# Side chains at the interface of a minibinder and a putative isochorismatase

The binder covered a surface of the target, a putative isochorismatase, made of an exposed β-strand, neighbouring loops and short helices, with arginines among small hydrophobic patches. All structures and binding effects described here were computed, not measured.

Target sequence: MAGIPPIEPYPLPSADDLPGGTAQWTADPDRAVLLVHDMQRYFLRPFPAPLREELVGNAALLRERAVATGMPVAYTAQPGGMTDEQRGLLKDFWGPGMRVDPADREVVEPLTPGPDDRVFTKWRYSAFFRSGLLEWMRGLGRDQLVVCGVYAHVGVLMTAVDAFTHDIRPFLVADAVGDFSAAYHRLAVEYAAQRCAVVTTTGTVLAQLGAAPAGAAA

Starting minibinder, 89 residues: MDEEIEKMFEKLADLLRKLGRQLIEEKGDELDEEEFEEKAEFIAERMFLKLSESAGPEALTGKEYREYSERFEAIKEELLEEYREFKAR

A model of the two together, with the target as the first chain:
């Protein structure tokens, strides 16, 4: 199938829905960076509006808290109009990808990258592949990666596995990632919890990053 | 703004102009406006990606990303105007 399939509505997991995990890591604003992974219009268009709005809202809360606590924020974004060479094997599973048109390429407006955020080019499933993300994190002395975005069992999961491989502690924010179905979402969450990541929720991460004044979070 | 990134932008902007003008000279009679704009946008996007790569491991900031994307787009619009003048003879 070329392109991204349509997505039926499904509930994002709550804290009570999460599997037990192996790792006992706690997110620390002095060690972590936030990764807003591929939250571009092209990738979010297939989501039904209520699910899409919930995902974007949760990611925006994470970004707002990261900025407020001085925690660095990075984005990944696929380029538009990739050549066949640039696209490589992605073409065989996903078709030609997004156009250069802002209607495809831009990160959705509630998540527009801020002036100090970093924007890494996304080439394959792992955000680390052919990017400076690893070197940037090591230059900052930061070894925790809080991940939100799409799609949970593809780029998000593969990025978490790759972070783990580099001794970076990934936190997969289960209610701030989205996927093609509840089943694929569960696959990503269950694998990550047992093999490479702490699986958590937006609310838990916000609490770990520091106290927000009552009513400050949206 | 990083001085090294700005210097690289100026080099890539010059290359974009050169390639766009070459496209007009070599293919201007063969392309309609929509086809020319599509090709010019691809060249501009390639220049932007080269700039992003040259930023090194820190990548572009959100400010740089937006500003340089807009500046490459502005050059593409200049090229589109030059194409229109070429077609009008």
């Amino acid at each position: 199938m070329a392109g991204i399939p349509p997505i039926e509505p499904y509930p994002l997991p709550s804290a009570d829905d999460l599997p037990g995990g192996t790792a006992q890591w706690t997110a620390d604003p002095d060690r972590a960076v936030l990764l807003v992974h591929d939250m571009q219009r092209y990738f979010l268009r297939p989501f039904p509006a209520p699910l899409r709005e919930e995902l974007v809202g949760n990611a925006a809360l994470l970004r707002e808290r990261a900025v407020a606590t001085g925690m660095p924020v990075a984005y990944t974004a696929q380029p538009g109009g990739m050549t066949d060479e640039q696209r490589g094997l992605l073409k065989d599973f996903w078709g030609p990808g997004m156009r250069v048109d802002p209607a495809d390429r831009e990160v959705v407006e509630p998540l527009t990258p801020g002036p100090d955020d970093r924007v890494f080019t996304k080439w394959r499933y792992s955000a680390f592949f052919r990017s400076g993300l690893l070197e940037w994190m090591r230059g900052l002395g930061r070894d925790q990666l809080v991940v939100c975005g799409v799609y949970a069992h593809v780029g998000v999961l593969m990025t978490a596995v790759d972070a783990f491989t580099h001794d970076i502690r990934p936190f997969l924010v289960a209610d701030a990632v989205g996927d093609f179905s509840a089943a694929y979402h569960r696959l990503a969450v269950e694998y990550a919890a047992q093999r490479c990541a702490v699986v958590t929720t937006t609310g838990t991460v916000l609490a770990q990053l520091g106290a927000a004044p009552a009513g400050a979070a949206a | 703004m990083d001085e090294e990134i700005e210097k690289m932008f100026e080099k890539l902007a010059d290359l974009l102009r050169k390639l766009g003008r070459q496209l007009i000279e070599e293919k201007g009679d063969e392309l309609d406006e929509e086809e020319f704009e599509e090709k010019a946008e691809f060249i501009a996007e390639r220049m932007f990606l080269k700039l992003s790569e040259s930023a090194g491991p820190e990548a572009l900031t959100g400010k740089e990303y937006r500003e340089y994307s807009e500046r490459f787009e502005a050059i593409k619009e200049e090229l589109l105007e030059e194409y229109r003048e070429f077609k009008a003879r």

The binder's second helix lay across target P79, G81, V100 and R105. The following loop and the start of helix 3 ran along target G114 to F120, hydrogen-bonding largely through the backbone. Each trial was compared with the parent sequence, the best design up to that point.

## 1. G62K/Y65F

G62K/Y65F underperformed the starting design by a wide margin in silico. Binder G62, at the start of helix 3, had made backbone hydrogen bonds with target G114 and D117, while Y65 rested on target V119. The variant had no reliable pose. Lysine may have crowded that close backbone approach, although Y65F also removed a hydroxyl.

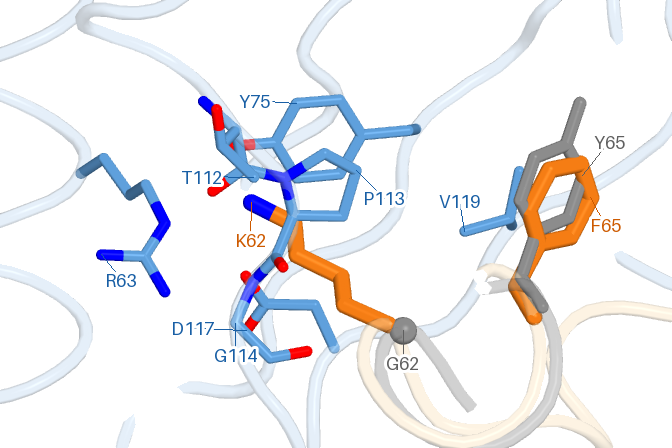
G62K/Y65F overlaid on the earlier pose near target G114, D117 and V119, with old side chains gray, new ones orange and target residues blue. Throughout, dashed lines are the polar contacts of just the one model drawn; only those that persist from model to model count as bonds in the text.

## 2. R46S/S69D

R46S/S69D was predicted to bind better and became the parent sequence. In helix 3, S69 had only grazed target R105, whereas D69 formed a salt bridge with it, despite the like charge of target E106 nearby. Binder E41 also paired with R105. Position 46 made no stable contact before or after, so charge pairing was the likelier explanation.

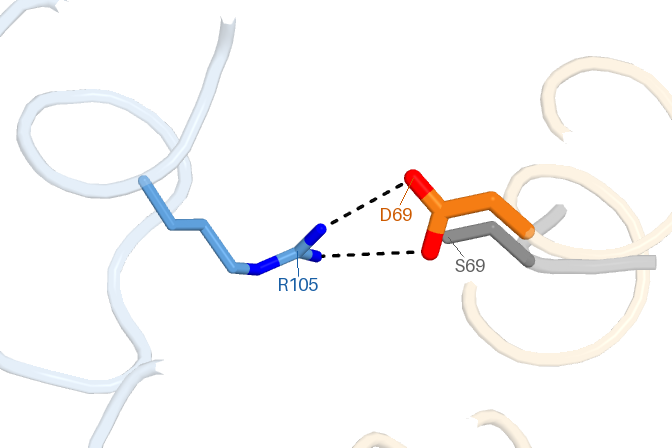
S69D beside target R105.

## 3. Y65W/D69A

Y65W/D69A scored far below the parent sequence. The model could not place it confidently. Alanine gave up the salt bridge to target R105, and tryptophan may have been too bulky for the tyrosine's place against target V119. Either could have been responsible.

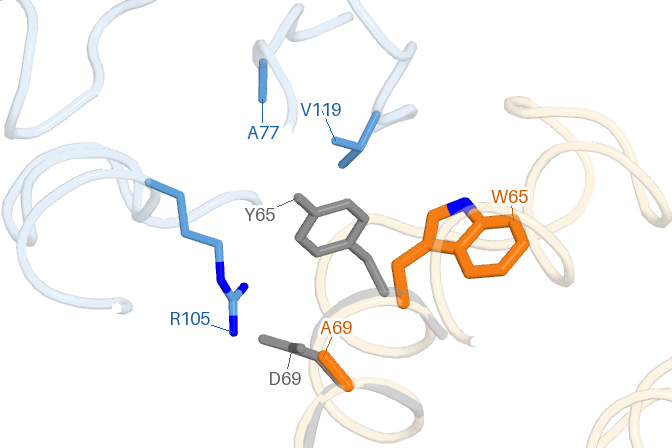
Y65W/D69A overlaid on the earlier pose, with target A77, R105 and V119.

## 4. E41Q/E73Q

E41Q/E73Q outperformed the parent sequence in silico and replaced it. Both glutamates lost their salt bridges to target R105. Q41, in helix 2, stayed on target V100 and added P102, which Q73 merely brushed from helix 3.

Elsewhere, binder F48 settled against target R105, L49 reached W123 and E53 hydrogen-bonded to T121, while E45's packing on R105 and K63's backbone bond to P115 disappeared. With E45 and D69 already near that arginine, shedding surplus negative charge may have let helix 2 sit better.

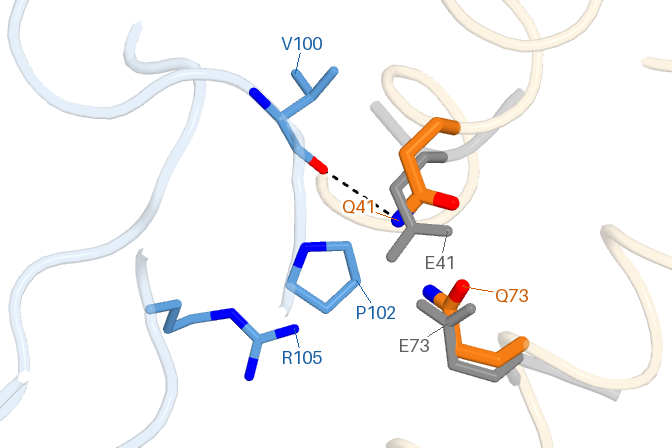
E41Q/E73Q with target V100, P102 and R105.

## 5. S46Q/S52Q/E58Q

S46Q/S52Q/E58Q was more likely to bind, by the model, and was carried forward. In helix 2, glutamine reached where serine had made little or no contact: Q46 hydrogen-bonded to target Q86, and Q52 to target T121. In the loop, Q58 kept the backbone bond to target R118 but lost the salt bridge and the contact with W136. Binder E53 also left target T121 and W123. The new hydrogen bonds plausibly outweighed these losses, though no mutation was tested alone.

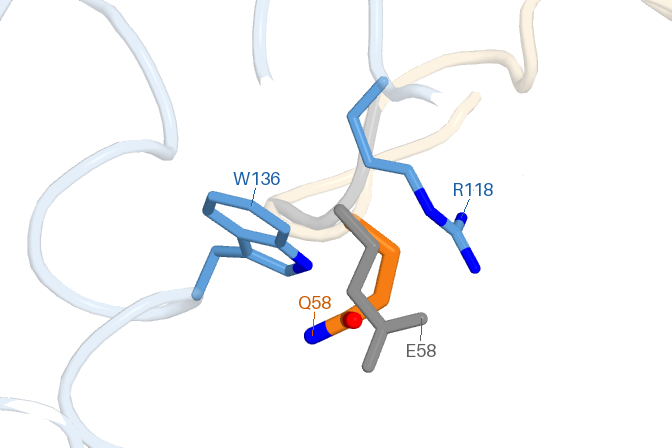
E58Q with target R118 and W136.

## 6. E45R/Q46E/Q52N

The predicted effect of E45R/Q46E/Q52N was severely harmful. R45 traded the salt bridge to target R105 for hydrogen bonds to Q86 and the G80 and G81 backbone, plus packing on V100. E46 still bonded to target Q86, but the shorter N52 hardly reached T121. Binder Q41, F42 and F48 lost contact with target P102, V100 and R105, respectively, suggesting that the charge reversal may have unsettled helix 2.

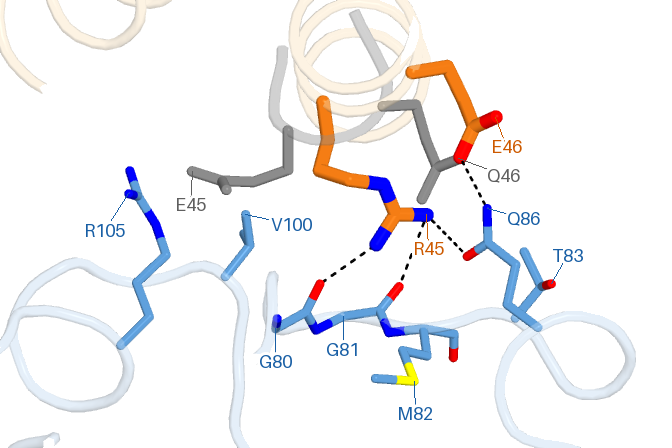
E45R/Q46E near target G80, G81, Q86, V100 and R105.

## 7. E53H/L60R

E53H/L60R was predicted to bind much worse. No dependable pose emerged. Histidine removed the acid that had paired helix 2 with target R130. L60 had bonded to target V119 through its backbone, so arginine there may have acted indirectly, by disturbing the binder's loop.

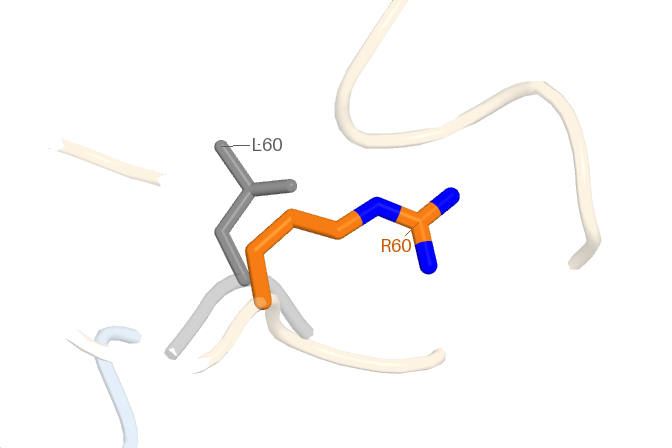
L60R, with no target residue close enough to be drawn.

## 8. Q46T/F48R/P57K

Q46T/F48R/P57K fell far below the parent sequence in silico. T46 no longer reached target Q86, and R48 put a positive charge beside target R105, where phenylalanine had packed. K57 lay against target E135 as proline had, without forming a salt bridge. Binder Q52 gained a bond to the target's V119 backbone, but L49 left W123 and Y65 lost a hydrogen bond to R105. Repulsion at position 48 was one plausible cause.

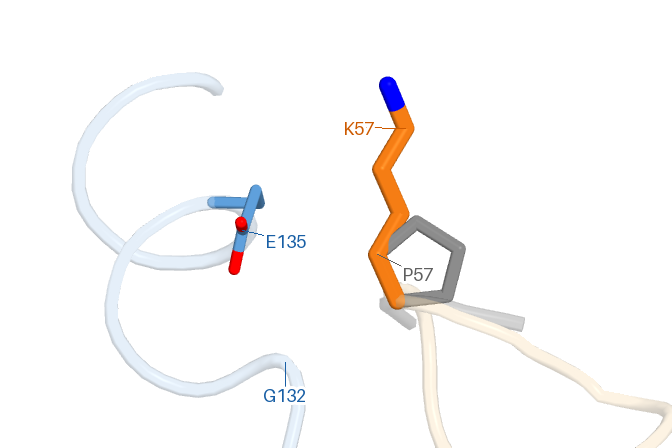
P57K with target G132 and E135.

## 9. G62M/Y65I

By the model, G62M/Y65I was far less likely to bind. M62 touched target P113 and kept the backbone bond to D117, but not the one to G114. I65 still covered target V119, yet had no hydroxyl to offer R105. Binder T61 and K63 gained contacts with target R118 and P115, while Q41, F42 and F48 lost the same contacts as in trial 6. A side chain at position 62 may have tilted the binder.

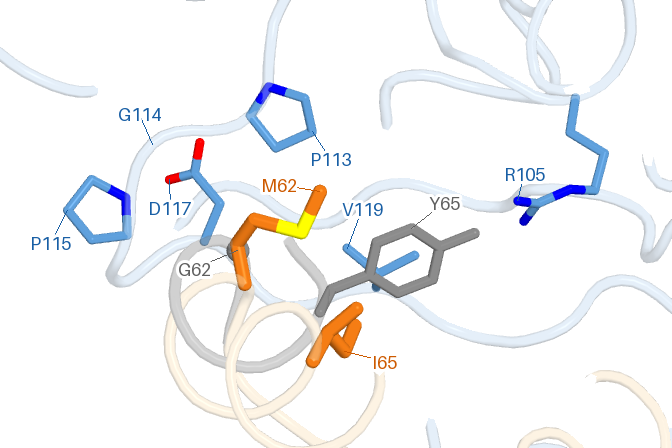
G62M/Y65I with target R105, P113, G114, D117 and V119.

## 10. E38D/A59Y

E38D/A59Y scored well below the parent sequence, a large predicted loss. The shorter D38 in helix 2 lost the salt bridge to target R99 and only skimmed V100. In the loop, Y59 lay on target F120 and T121 but forfeited alanine's backbone bond to R118. Binder G62 lost its bond to target G114, although K63 regained one to P115. The ring may have pushed the loop away from the strand.

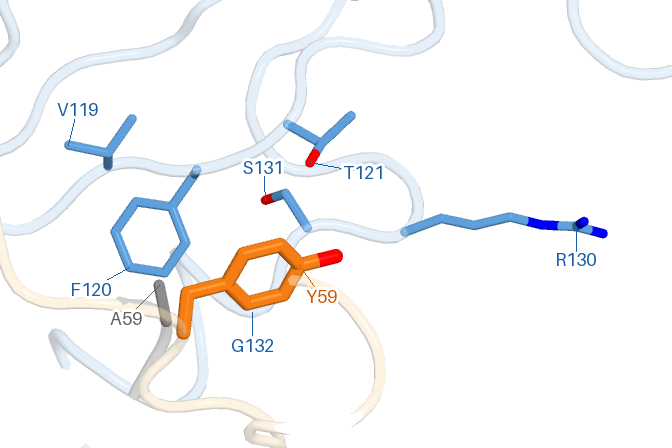
A59Y near target V119, F120, T121 and R130.

## 11. A59L/L60I/Q73E

A59L/L60I/Q73E underperformed heavily in silico. Its placement was uncertain, so no new contacts could be read. Larger leucine and β-branched isoleucine may have distorted the loop's pairing with target R118 and V119. Q73E restored an acid near target R105, but earlier parent sequences had accommodated it, making the loop mutations more suspect.

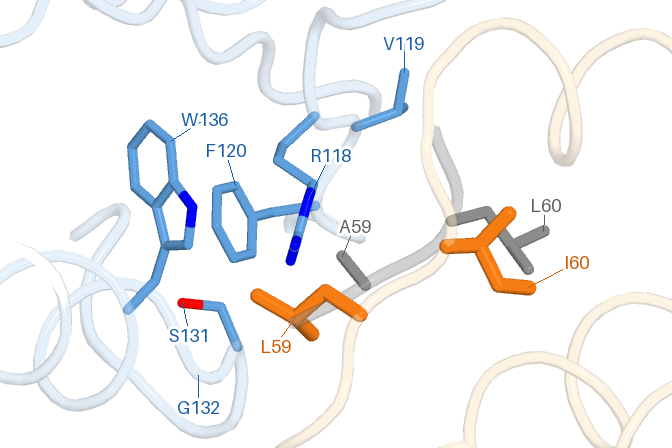
A59L/L60I with target R118, V119, F120 and W136.

## 12. F48H/K63L

F48H/K63L was predicted to bind worse. L63 lay against target P115 just as lysine had, but the smaller, more polar H48 lost phenylalanine's contact with target R105. Binder Q41, F42 and Y65 lost contacts with target P102, V100 and R105, respectively, while E45 gained a bond to the G80 backbone. This pattern pointed toward position 48 without isolating it.

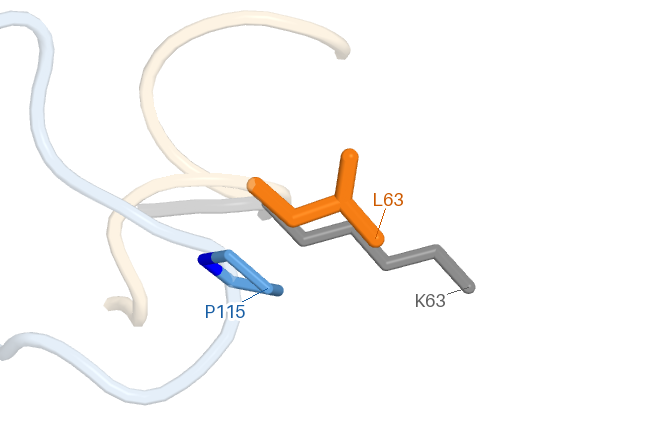
K63L beside target P115.

## 13. Q41I/L49W

Q41I/L49W scored below the parent sequence. I41 kept glutamine's contacts with target V100 and P102. W49 stayed on target W123 but left P79, and binder T61 gained packing on target R118. Leucine perhaps fitted between the proline and tryptophan better than a broad ring did, though the contacts changed too little to be sure.

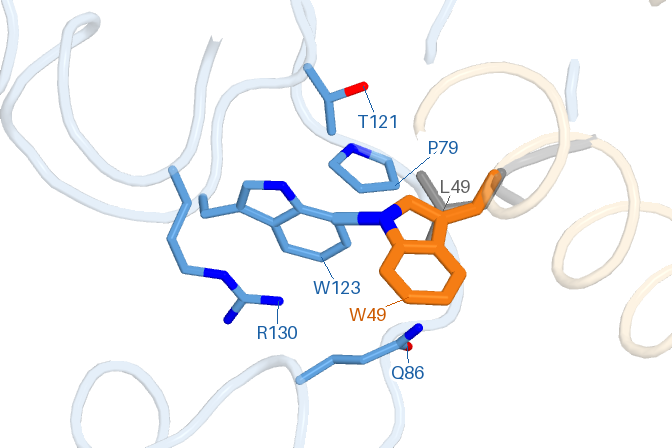
L49W near target P79, T121 and W123.

## 14. L60P/G62P

L60P/G62P was predicted to be very harmful. The model found no convincing pose. Both original residues had made backbone hydrogen bonds, L60 with target V119 and G62 with target G114 and D117. Proline lacks an amide hydrogen and restricts backbone angles, which probably disrupted this pairing.

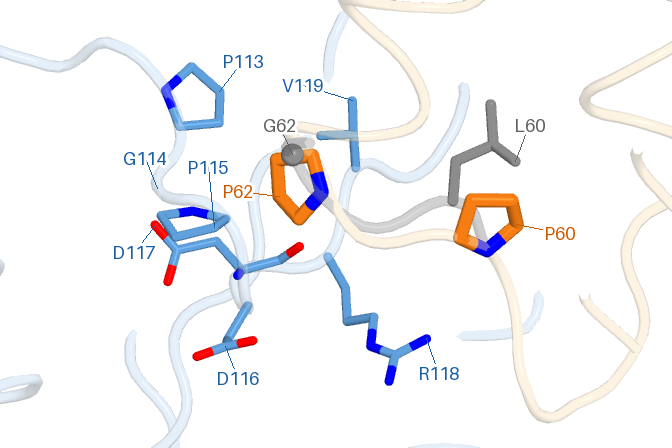
L60P/G62P overlaid on the earlier pose, along target P113 to V119.

## 15. Q41L/F48V

Q41L/F48V was much less likely to bind, according to the model. L41 held target V100 but lost P102, and V48 made no lasting contact with the target. Binder F42 left target V100, and G62 lost its bond to G114. New contacts from binder E45, Q52 and T61 did not compensate. Valine was probably too short to replace the ring against target R105.

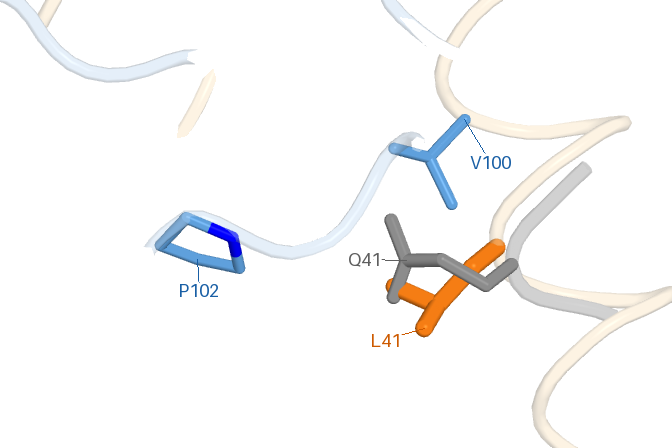
Q41L with target V100 and P102.

## 16. Q46S/A59M

Q46S/A59M greatly underperformed the parent sequence in silico. It could not be positioned with confidence. Serine had earlier fallen short of target Q86 without costing the pose, so suspicion fell on methionine, another large residue in the place where alanine had fitted against target F120.

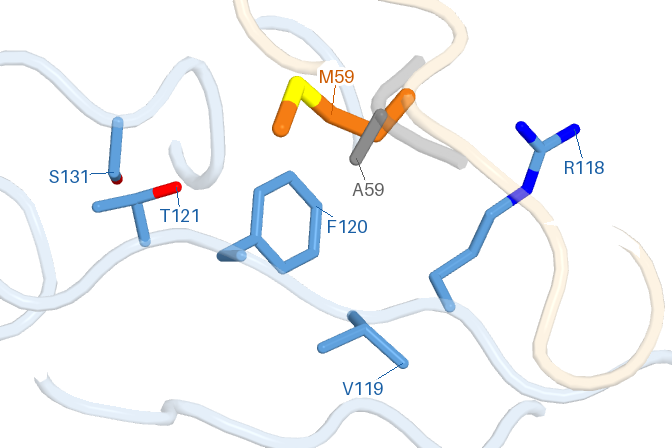
A59M near target R118, V119, F120 and T121.

## What the predictions favor on this target

The best design came from trial 5 and carried E41Q/R46Q/S52Q/E58Q/S69D/E73Q. It was predicted to bind far better than the starting design, with a confidently modelled interface.

Final sequence: MDEEIEKMFEKLADLLRKLGRQLIEEKGDELDEEEFEEKAQFIAEQMFLKLQESAGPQALTGKEYREYDERFQAIKEELLEEYREFKAR

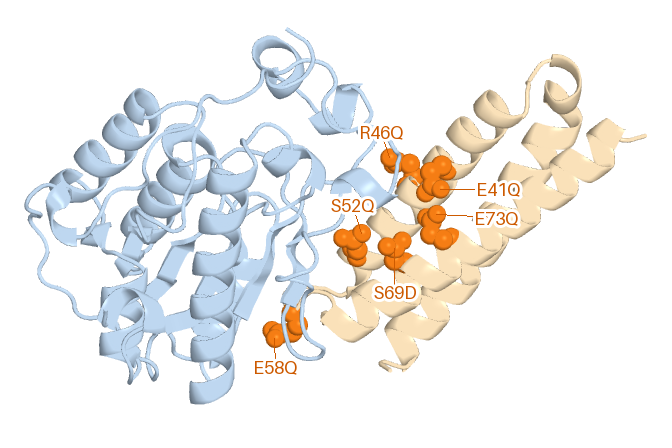
The final complex, with the target pale blue, the binder pale orange and side chains that differ from the start as orange spheres.

Because mutations came in groups, preferences at single positions remain inferences. The predictions favored close backbone pairing between binder residues 58 to 62 and target G114 to V119, with alanine at 59, leucine at 60 and glycine at 62. Every variant that altered one of those three scored far lower.

Around target R105, they favored acids at binder 45 and 69, phenylalanine at 48 and tyrosine at 65, with neutral glutamines at 41 and 73. Binder Q41 and F42 covered target V100, and L49 fitted against P79 and W123. Long polar side chains supplied reach: binder E38 and E53 to target R99 and R130, and Q46 and Q52 to target Q86 and T121.

The modelling argued against bulk or proline in the backbone-pairing segment, positive charge facing target R105, loss of the phenyl ring at 48, and shortening the side chains that reached polar partners.